# Nanobody design against a Natrialbaceae response regulator

The nanobody covered a largely helical face of a receiver box response regulator from Natrialbaceae, where exposed hydrophobic side chains lay among acidic residues, bordered by loops and strand ends. All structures and binding outcomes here were predicted by computation, and none was measured in an experiment.

Target sequence: MQVLVAEDDEHINEMLVYRLETAGYDVISFQNGDECWEYLKDTDEPPDALLLDVMMPGMDGFDVLRRLREYDFDPEPAVIIVSGRGLEQDVLTGFDLGVDDYVTKPFSPSEVVARLRRILQ

Starting nanobody: QVQLVESGGGLVQPGGSLRLSCAASGFTFSKKAMNWVRQPPGKGLEWVSAIARRGITTYYADSVEGRFTIIRDNDKKMVYLQMTSLKTEDTAVYYCARVIVENYYSGRVRFDPEGQGTQVTVSS

Modelled complex:
């Protein structure tokens, strides 16, 4: 299974990639929302899941998610938002845009992997 | 044309239980998150619970967490709210709704209840 990670903080990005690869996923990562979207738009094999940060250079994670869902991939990738924005309205915004889960920072990497397994099972 | 039809409300004593149902039609139900909102007497709408499109991830207002459970059935286009340990403060008209985000940065959202709602009255 392939997982896409989009996270602009290099240390968080590398930590997520490491933990997901150790869990047995193939990982592709970006630190920029525009590059993430260009990859998704052009790929023949969309990922099975995305971990998206909201706050990124270029498109933010909500913009990436909105475009992803409007693009109507088949099968549709699962999406987990990972964000420092944890207010009720932020979570509801993610749900409206079509996330499968919303995880607030700070987070445990093992919890993120567990949530991903529940969604992809 | 979107329709949301709520049912299952009634009169219960404090500590009691009810299960609310919502039948949905007129949109691609499996692609939309669903919510329960409620309107207490003399007050505006308040959010109660949300469920993500796949039905796995749920989110609850602090006032109901641990007492209420939201469930959906995408094949039947149904949303449910299982309520337990009901309190007088839970008295309200309950609606299922989709959320409309008016401004992502200001956090301005509104709920779009389409149905008549179902009355829940908790009184001793």
């Amino acid at each position: 299974m392939q997982v896409l990670v989009a996270e602009d903080d290099e240390h968080i990005n590398e930590m997520l990639v490491y933990r997901l690869e150790t869990a047995g996923y193939d990982v592709i990562s970006f630190q920029n929302g525009d590059e993430c979207w260009e990859y998704l738009k052009d790929t023949d094999e969309p990922p099975d899941a995305l971990l998206l940060d909201v706050m990124m250079p270029g498109m933010d994670g909500f913009d990436v998610l909105r475009r992803l869902r409007e693009y109507d991939f088949d099968p549709e990738p699962a999406v987990i938002i990972v964000s420092g924005r944890g207010l009720e309205q932020d979570v509801l915004t993610g749900f409206d845009l079509g996330v499968d889960d919303y995880v607030t920072k700070p987070f445990s990497p093992s919890e993120v992997v567990a949530r991903l397994r529940r969604i992809l099972q | 044309q979107v329709q949301l039809v709520e049912s299952g409300g009634g009169l219960v004593q404090p500590g009691g239980s009810l299960r609310l149902s919502c039948a949905a039609s007129g949109f691609t139900f499996s692609k939309k998150a669903m919510n329960w909102v409620r309107q207490p007497p003399g007050k505006g709408l308040e959010w109660v619970s949300a469920i993500a499109r796949r039905g796995i991830t749920t989110y609850y207002a602090d006032s109901v967490e641990g007492r209420f459970t939201i469930i959906r059935d995408n094949d039947k286009k149904m949303v449910y709210l299982q309520m337990t340990s009901l309190k007088t403060e839970d008295t309200a008209v309950y609606y299922c709704a989709r959320v409309i985000v008016e401004n992502y940065y200001s956090g301005r959202v509104r709920f779009d209840p389409e149905g008549q709602g179902t009355q829940v009255t908790v009184s001793s």

In the starting model, binder Ala33, Ala50, Ala52 and Tyr59 surrounded target Phe95. Binder Trp47, Val99, Val101, Tyr104 and Phe111 lay along the same target helix, between Glu88 and Leu97. Binder Lys31, Arg53 and Arg54 formed salt bridges with target loop residues Asp72, Glu76 and Asp100, respectively.

## 1. R54F

R54F underperformed the starting design in silico by a wide margin. Binder Arg54 had paired with target Asp100, hydrogen-bonded to the Glu76 backbone and rested against Ala78. With phenylalanine, the nanobody could not be placed reliably. An aromatic ring offers neither the charge nor the hydrogen-bond donors, which probably mattered beside these acidic loops.

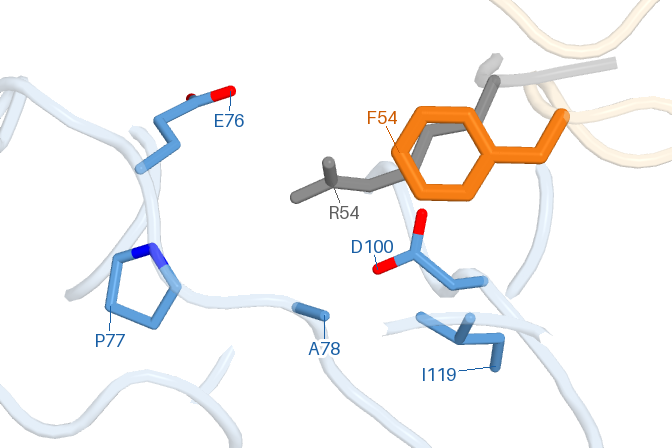
R54F, with the old side chain in gray, the new one in orange, and target residues including Glu76, Ala78 and Asp100 in blue. Here and below, any dashes link polar atoms that lie close in one sampled model; the text follows the consensus of the predictions, so the two can differ.

## 2. Y59M

The Y59M mutant roughly matched the starting design in silico and was not kept. Methionine preserved the tyrosine's packing against target Glu88 and Val91 but missed Phe95. Elsewhere, binder Phe111 left target Leu92, while binder Arg53 gained a salt bridge to target Asp100. These changes may have offset one another.

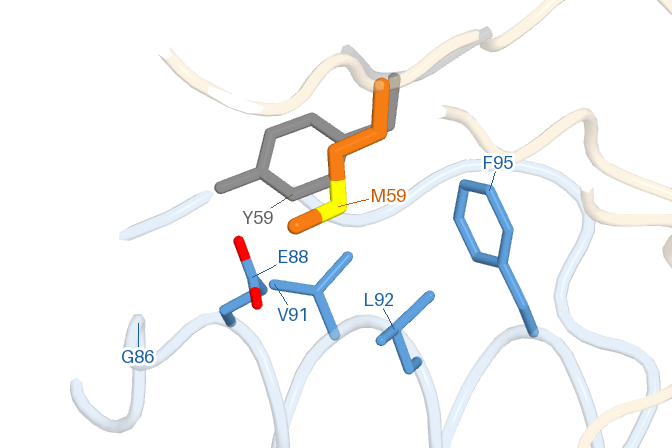
Y59M beside target Glu88, Val91, Leu92 and Phe95.

## 3. G107S

With G107S, the nanobody outperformed the starting design in silico and became the best design so far. Glycine had only grazed target Gln89. Serine hydrogen-bonded to target Arg85, Asp90 and Thr93 and packed against Gln89 and Asp90. The backbone of binder Tyr105 also gained a hydrogen bond to target Arg85, and binder Val109 settled against target Gln89. A small hydroxyl side chain, able to donate and accept hydrogen bonds, appeared well suited to this polar spot.

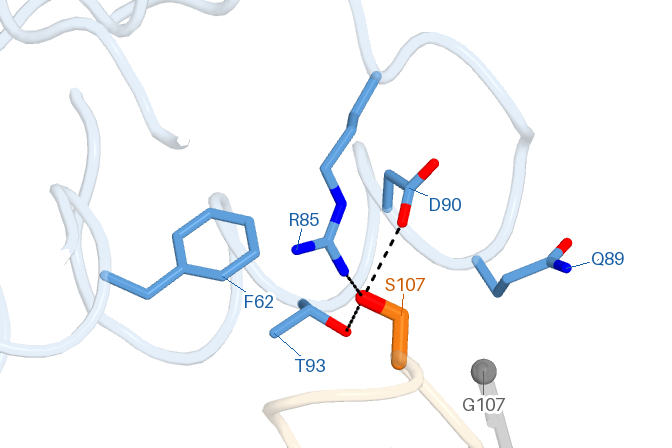
G107S among target Arg85, Gln89, Asp90 and Thr93.

## 4. S107G/R110D

S107G/R110D came out about level with the best design so far in silico, and neither swap was adopted. Returning to glycine removed the serine's hydrogen bonds, and the links from binder Tyr105 to target Arg85 and binder Phe111 to target Leu92 also went. Binder position 110 had no stable target contact as either residue. The contacts did not explain the tie; Asp110 may have compensated indirectly, but it was never tested alone.

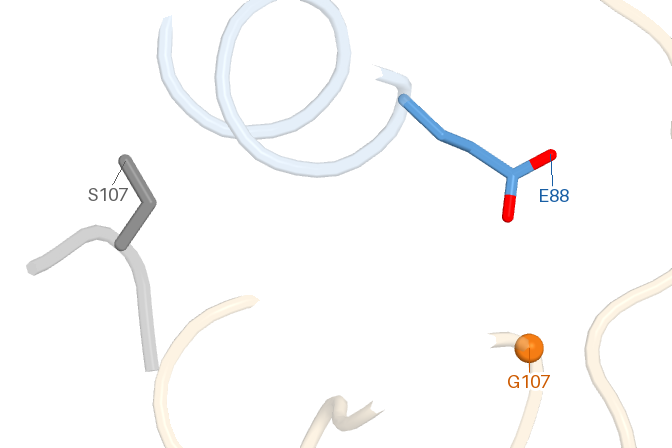
S107G near target Glu88, with the old binder laid onto the new pose.

## 5. K31D

The charge reversal K31D underperformed the best design so far in silico. Binder Lys31 had formed a salt bridge with target Asp72, whereas aspartate sat close to the negatively charged target Glu76. Trading attraction for repulsion was the likely cost, and the lysine stayed.

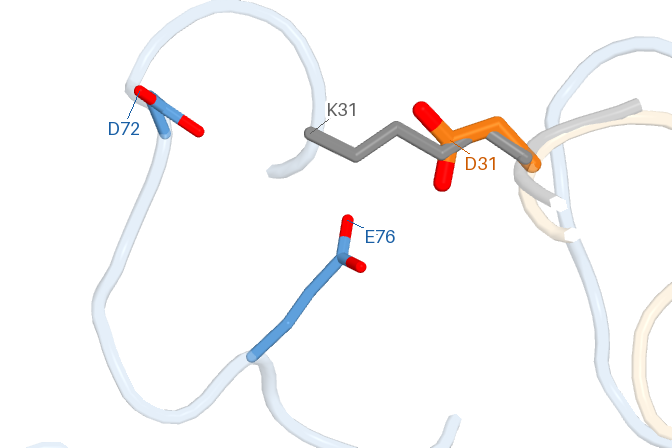
K31D with target Asp72 and Glu76.

## 6. N35V

In silico, N35V underperformed and was dropped. Both asparagine and valine made only glancing contact with target Leu92. The losses appeared elsewhere: binder Ala52 came away from target Asp100, and binder Ser107 lost its hydrogen bond to target Thr93. This suggested an indirect effect on how the binding loops sat.

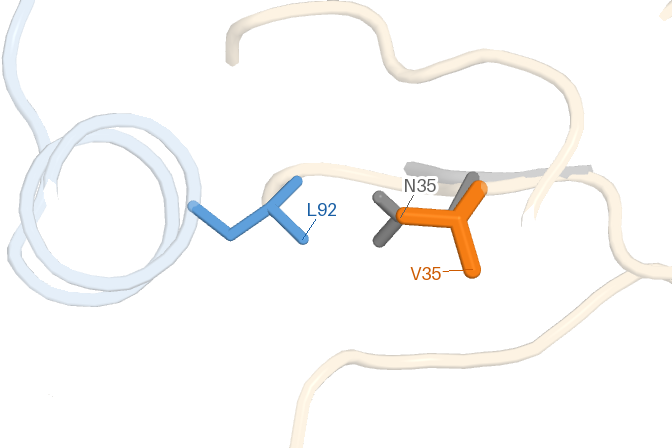
N35V near target Leu92.

## 7. I51W

The I51W mutant heavily underperformed the best design so far in silico. Binder Ile51 had scarcely reached target Phe95, and the mutant gave no dependable pose to inspect. This position usually faces into a nanobody's own fold, so a bulky, rigid indole may have disturbed the neighbouring residues that met the target.

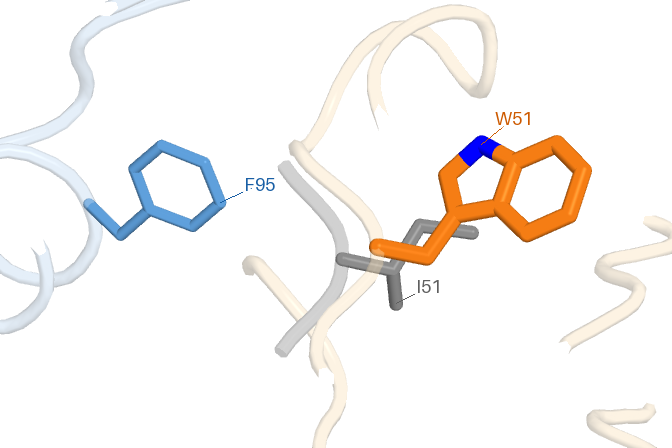
I51W near target Phe95.

## 8. V109I

V109I outperformed the best design so far in silico and was carried forward with G107S. Valine had packed against target Gln89 alone, while isoleucine kept that contact and also reached Leu92. The extra carbon probably buried more of the helix's hydrophobic surface while preserving the branched shape of the side chain.

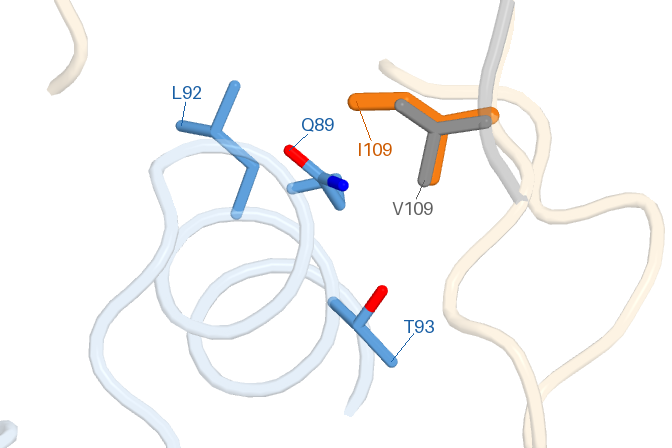
V109I beside target Gln89, Leu92 and Thr93.

## 9. I51M

I51M made little difference in silico, so Ile51 remained. Methionine, like isoleucine, only brushed target Phe95. A backbone hydrogen bond from binder Ile56 to target Arg118 and the packing of binder Tyr104 against target Thr93 disappeared without evident cost. A flexible chain of similar size seemed to fit where tryptophan had not.

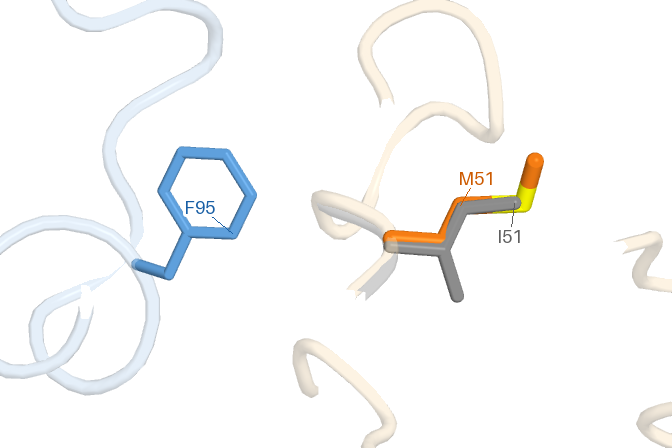
I51M near target Phe95.

## 10. S106I

The S106I mutant ran about even with the best design so far in silico and was set aside. Neither side chain did more than skim target Arg85, although binder Tyr104 gained contact with target Arg66. The added hydrophobic bulk apparently found little surface to cover.

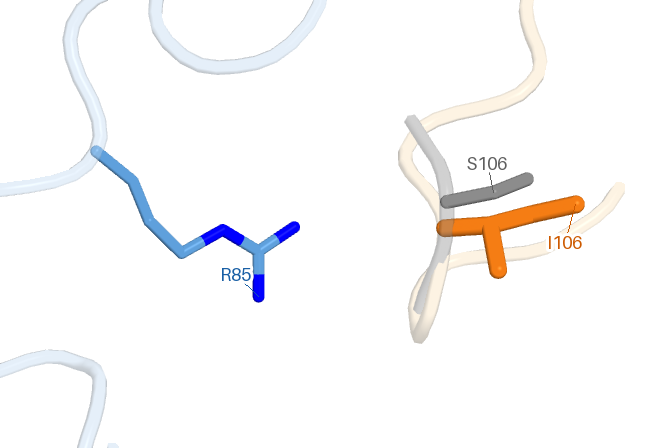
S106I near target Arg85.

## 11. Y105F/S107G

Together, Y105F/S107G underperformed in silico and were discarded. Binder position 105 lost its backbone hydrogen bond to target Arg85, leaving phenylalanine in marginal contact with Asp60 and Arg85. Glycine gave up the serine's bonds to target Arg85, Asp90 and Thr93. Losing that network was a plausible cause, but mutant 4 had lost it without a net penalty, so neither swap could take the blame alone.

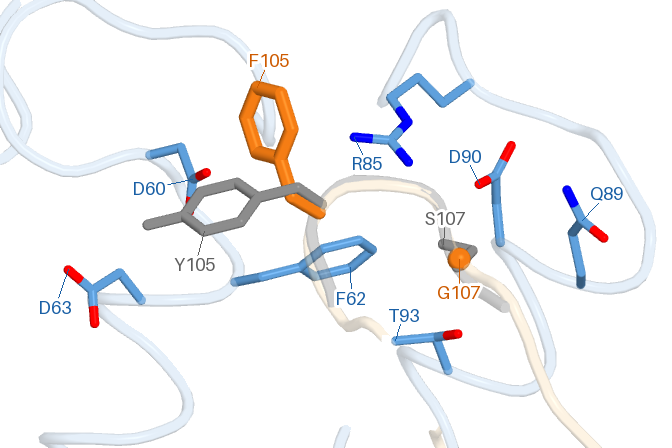
Y105F/S107G with target residues including Asp60, Arg85, Asp90 and Thr93.

## 12. T57V

T57V underperformed the best design so far in silico. Binder Thr57 had hydrogen-bonded to the backbone of target Asp100 and rested on Asp101. Valine, similar in shape but lacking the hydroxyl, packed against target Asp100, Asp101 and Ile119, while binder Tyr59 lost contact with target Glu88. The wider packing apparently did not repay the missing hydrogen bond, and threonine was retained.

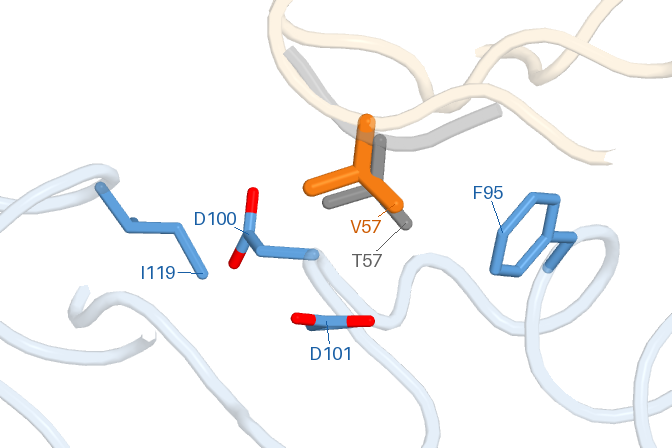
T57V among target Phe95, Asp100, Asp101 and Ile119.

## 13. K32H/S107L

The double swap K32H/S107L underperformed sharply in silico. Binder Lys32 had lightly touched target Asp96, and histidine held no consistent contact. Binder Leu107 packed against target Phe62, Asp90 and Thr93 but could not make the serine's hydrogen bonds. Binder Tyr105 also lost its bond to target Arg85, though binder Thr57 gained one to target Asp101. Pushing a larger, nonpolar group into a polar site probably hurt, but the two swaps were not separated.

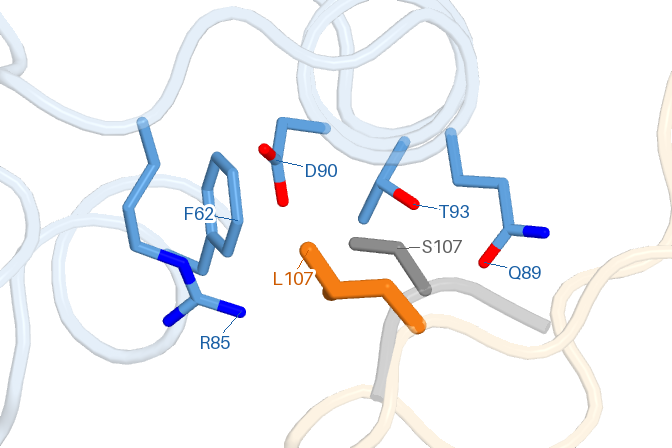
S107L among target Phe62, Arg85, Gln89, Asp90 and Thr93.

## 14. R53W/Y105S

R53W/Y105S outperformed the best design so far in silico, and both swaps were kept. Binder Arg53 had formed a salt bridge with target Glu76 but also lay against the positively charged Arg69. Tryptophan packed against target Arg69, Glu76 and Gly98, with hydrogen bonds to Asp100 and the Gly98 backbone. Binder Ser105 preserved the backbone bond to target Arg85, while binder Arg54 lost its packing against target Ala78.

Relief of charge repulsion and the new hydrogen bonds could explain the gain. Neither swap was tried alone, however, so the credit belonged to the pair.

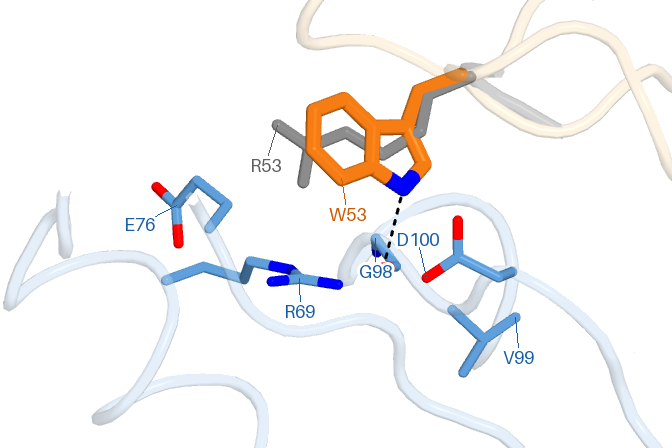
R53W among target Arg69, Glu76, Gly98 and Asp100.

## 15. A33F/V101Q

With A33F/V101Q, the nanobody greatly underperformed the best design so far in silico. Binder Ala33 had sat against target Phe95, and binder Val101 against target Thr93 and Asp96. No trustworthy pose emerged for the mutant. Phenylalanine may have crowded target Phe95, glutamine may have spoiled the compact fit along the helix, or both.

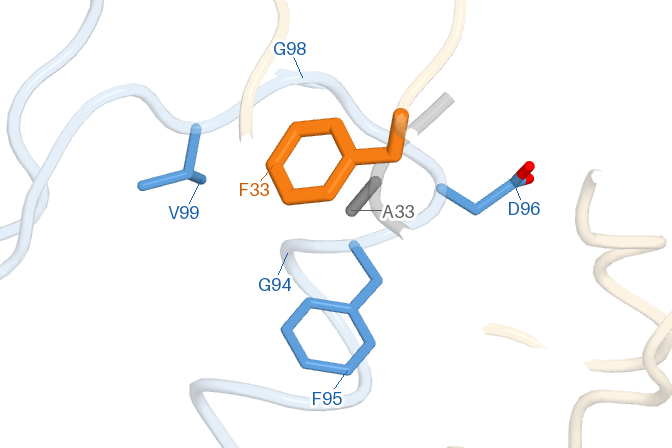
A33F beside target Gly94, Phe95 and Asp96.

## 16. N35I

N35I was on a par with the best design so far in silico and was not adopted. Isoleucine remained at the fringe of target Leu92, as asparagine had, while binder Phe111 regained its packing there. Since valine had underperformed in an earlier background, the position showed no simple preference for polar or nonpolar side chains.

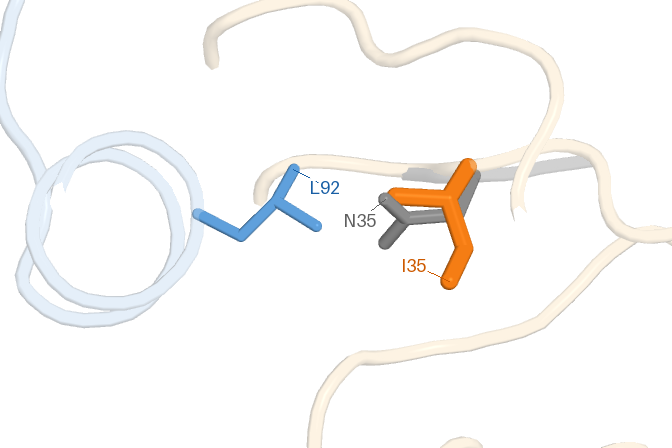
N35I near target Leu92.

## The final design and what the target wants

The best design overall carried R53W/Y105S/G107S/V109I. It far outperformed the starting nanobody in silico, and its interface was predicted with confidence.

Final sequence: QVQLVESGGGLVQPGGSLRLSCAASGFTFSKKAMNWVRQPPGKGLEWVSAIAWRGITTYYADSVEGRFTIIRDNDKKMVYLQMTSLKTEDTAVYYCARVIVENYSSSRIRFDPEGQGTQVTVSS

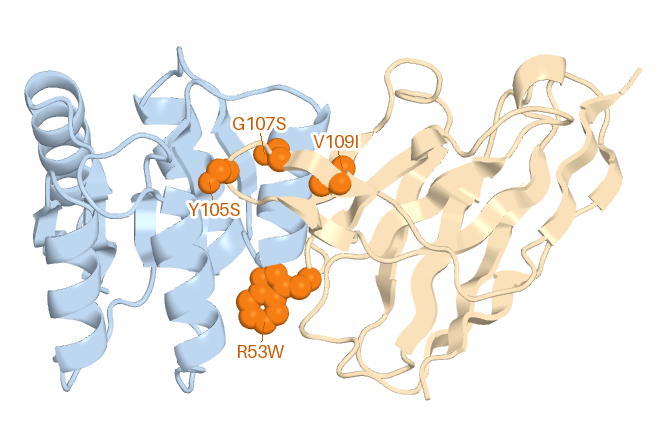
The whole final complex, with the target in pale blue, the binder in pale orange and the side chains that differ from the start as orange spheres.

Along the target helix, the predictions favored close hydrophobic packing. Small binder alanines at 33, 50 and 52 enclosed target Phe95 together with Tyr59, where methionine was tolerated. Binder Trp47 and Ile109 covered target Leu92, while binder Val99, Val101 and Tyr104 covered target Thr93, Asp96 and Leu97.

Around that core, they favored specific polar partners: binder Lys31 and Arg54 for target Asp72 and Asp100, the hydroxyl of binder Thr57 for the target Asp100 backbone, and a small serine at binder position 107 for target Arg85, Asp90 and Thr93. Binder Trp53, an uncharged aromatic donor beside target Arg69, was favored in combination with binder Ser105.

The predictions argued against an acid at binder position 31, nonpolar replacements at 54 and 57, tryptophan at 51 and valine at 35. Bulk at 33 or 107 also looked risky, though each was tested only alongside another swap. Single hydrophobic swaps at positions that hardly reached the target brought no predicted gain.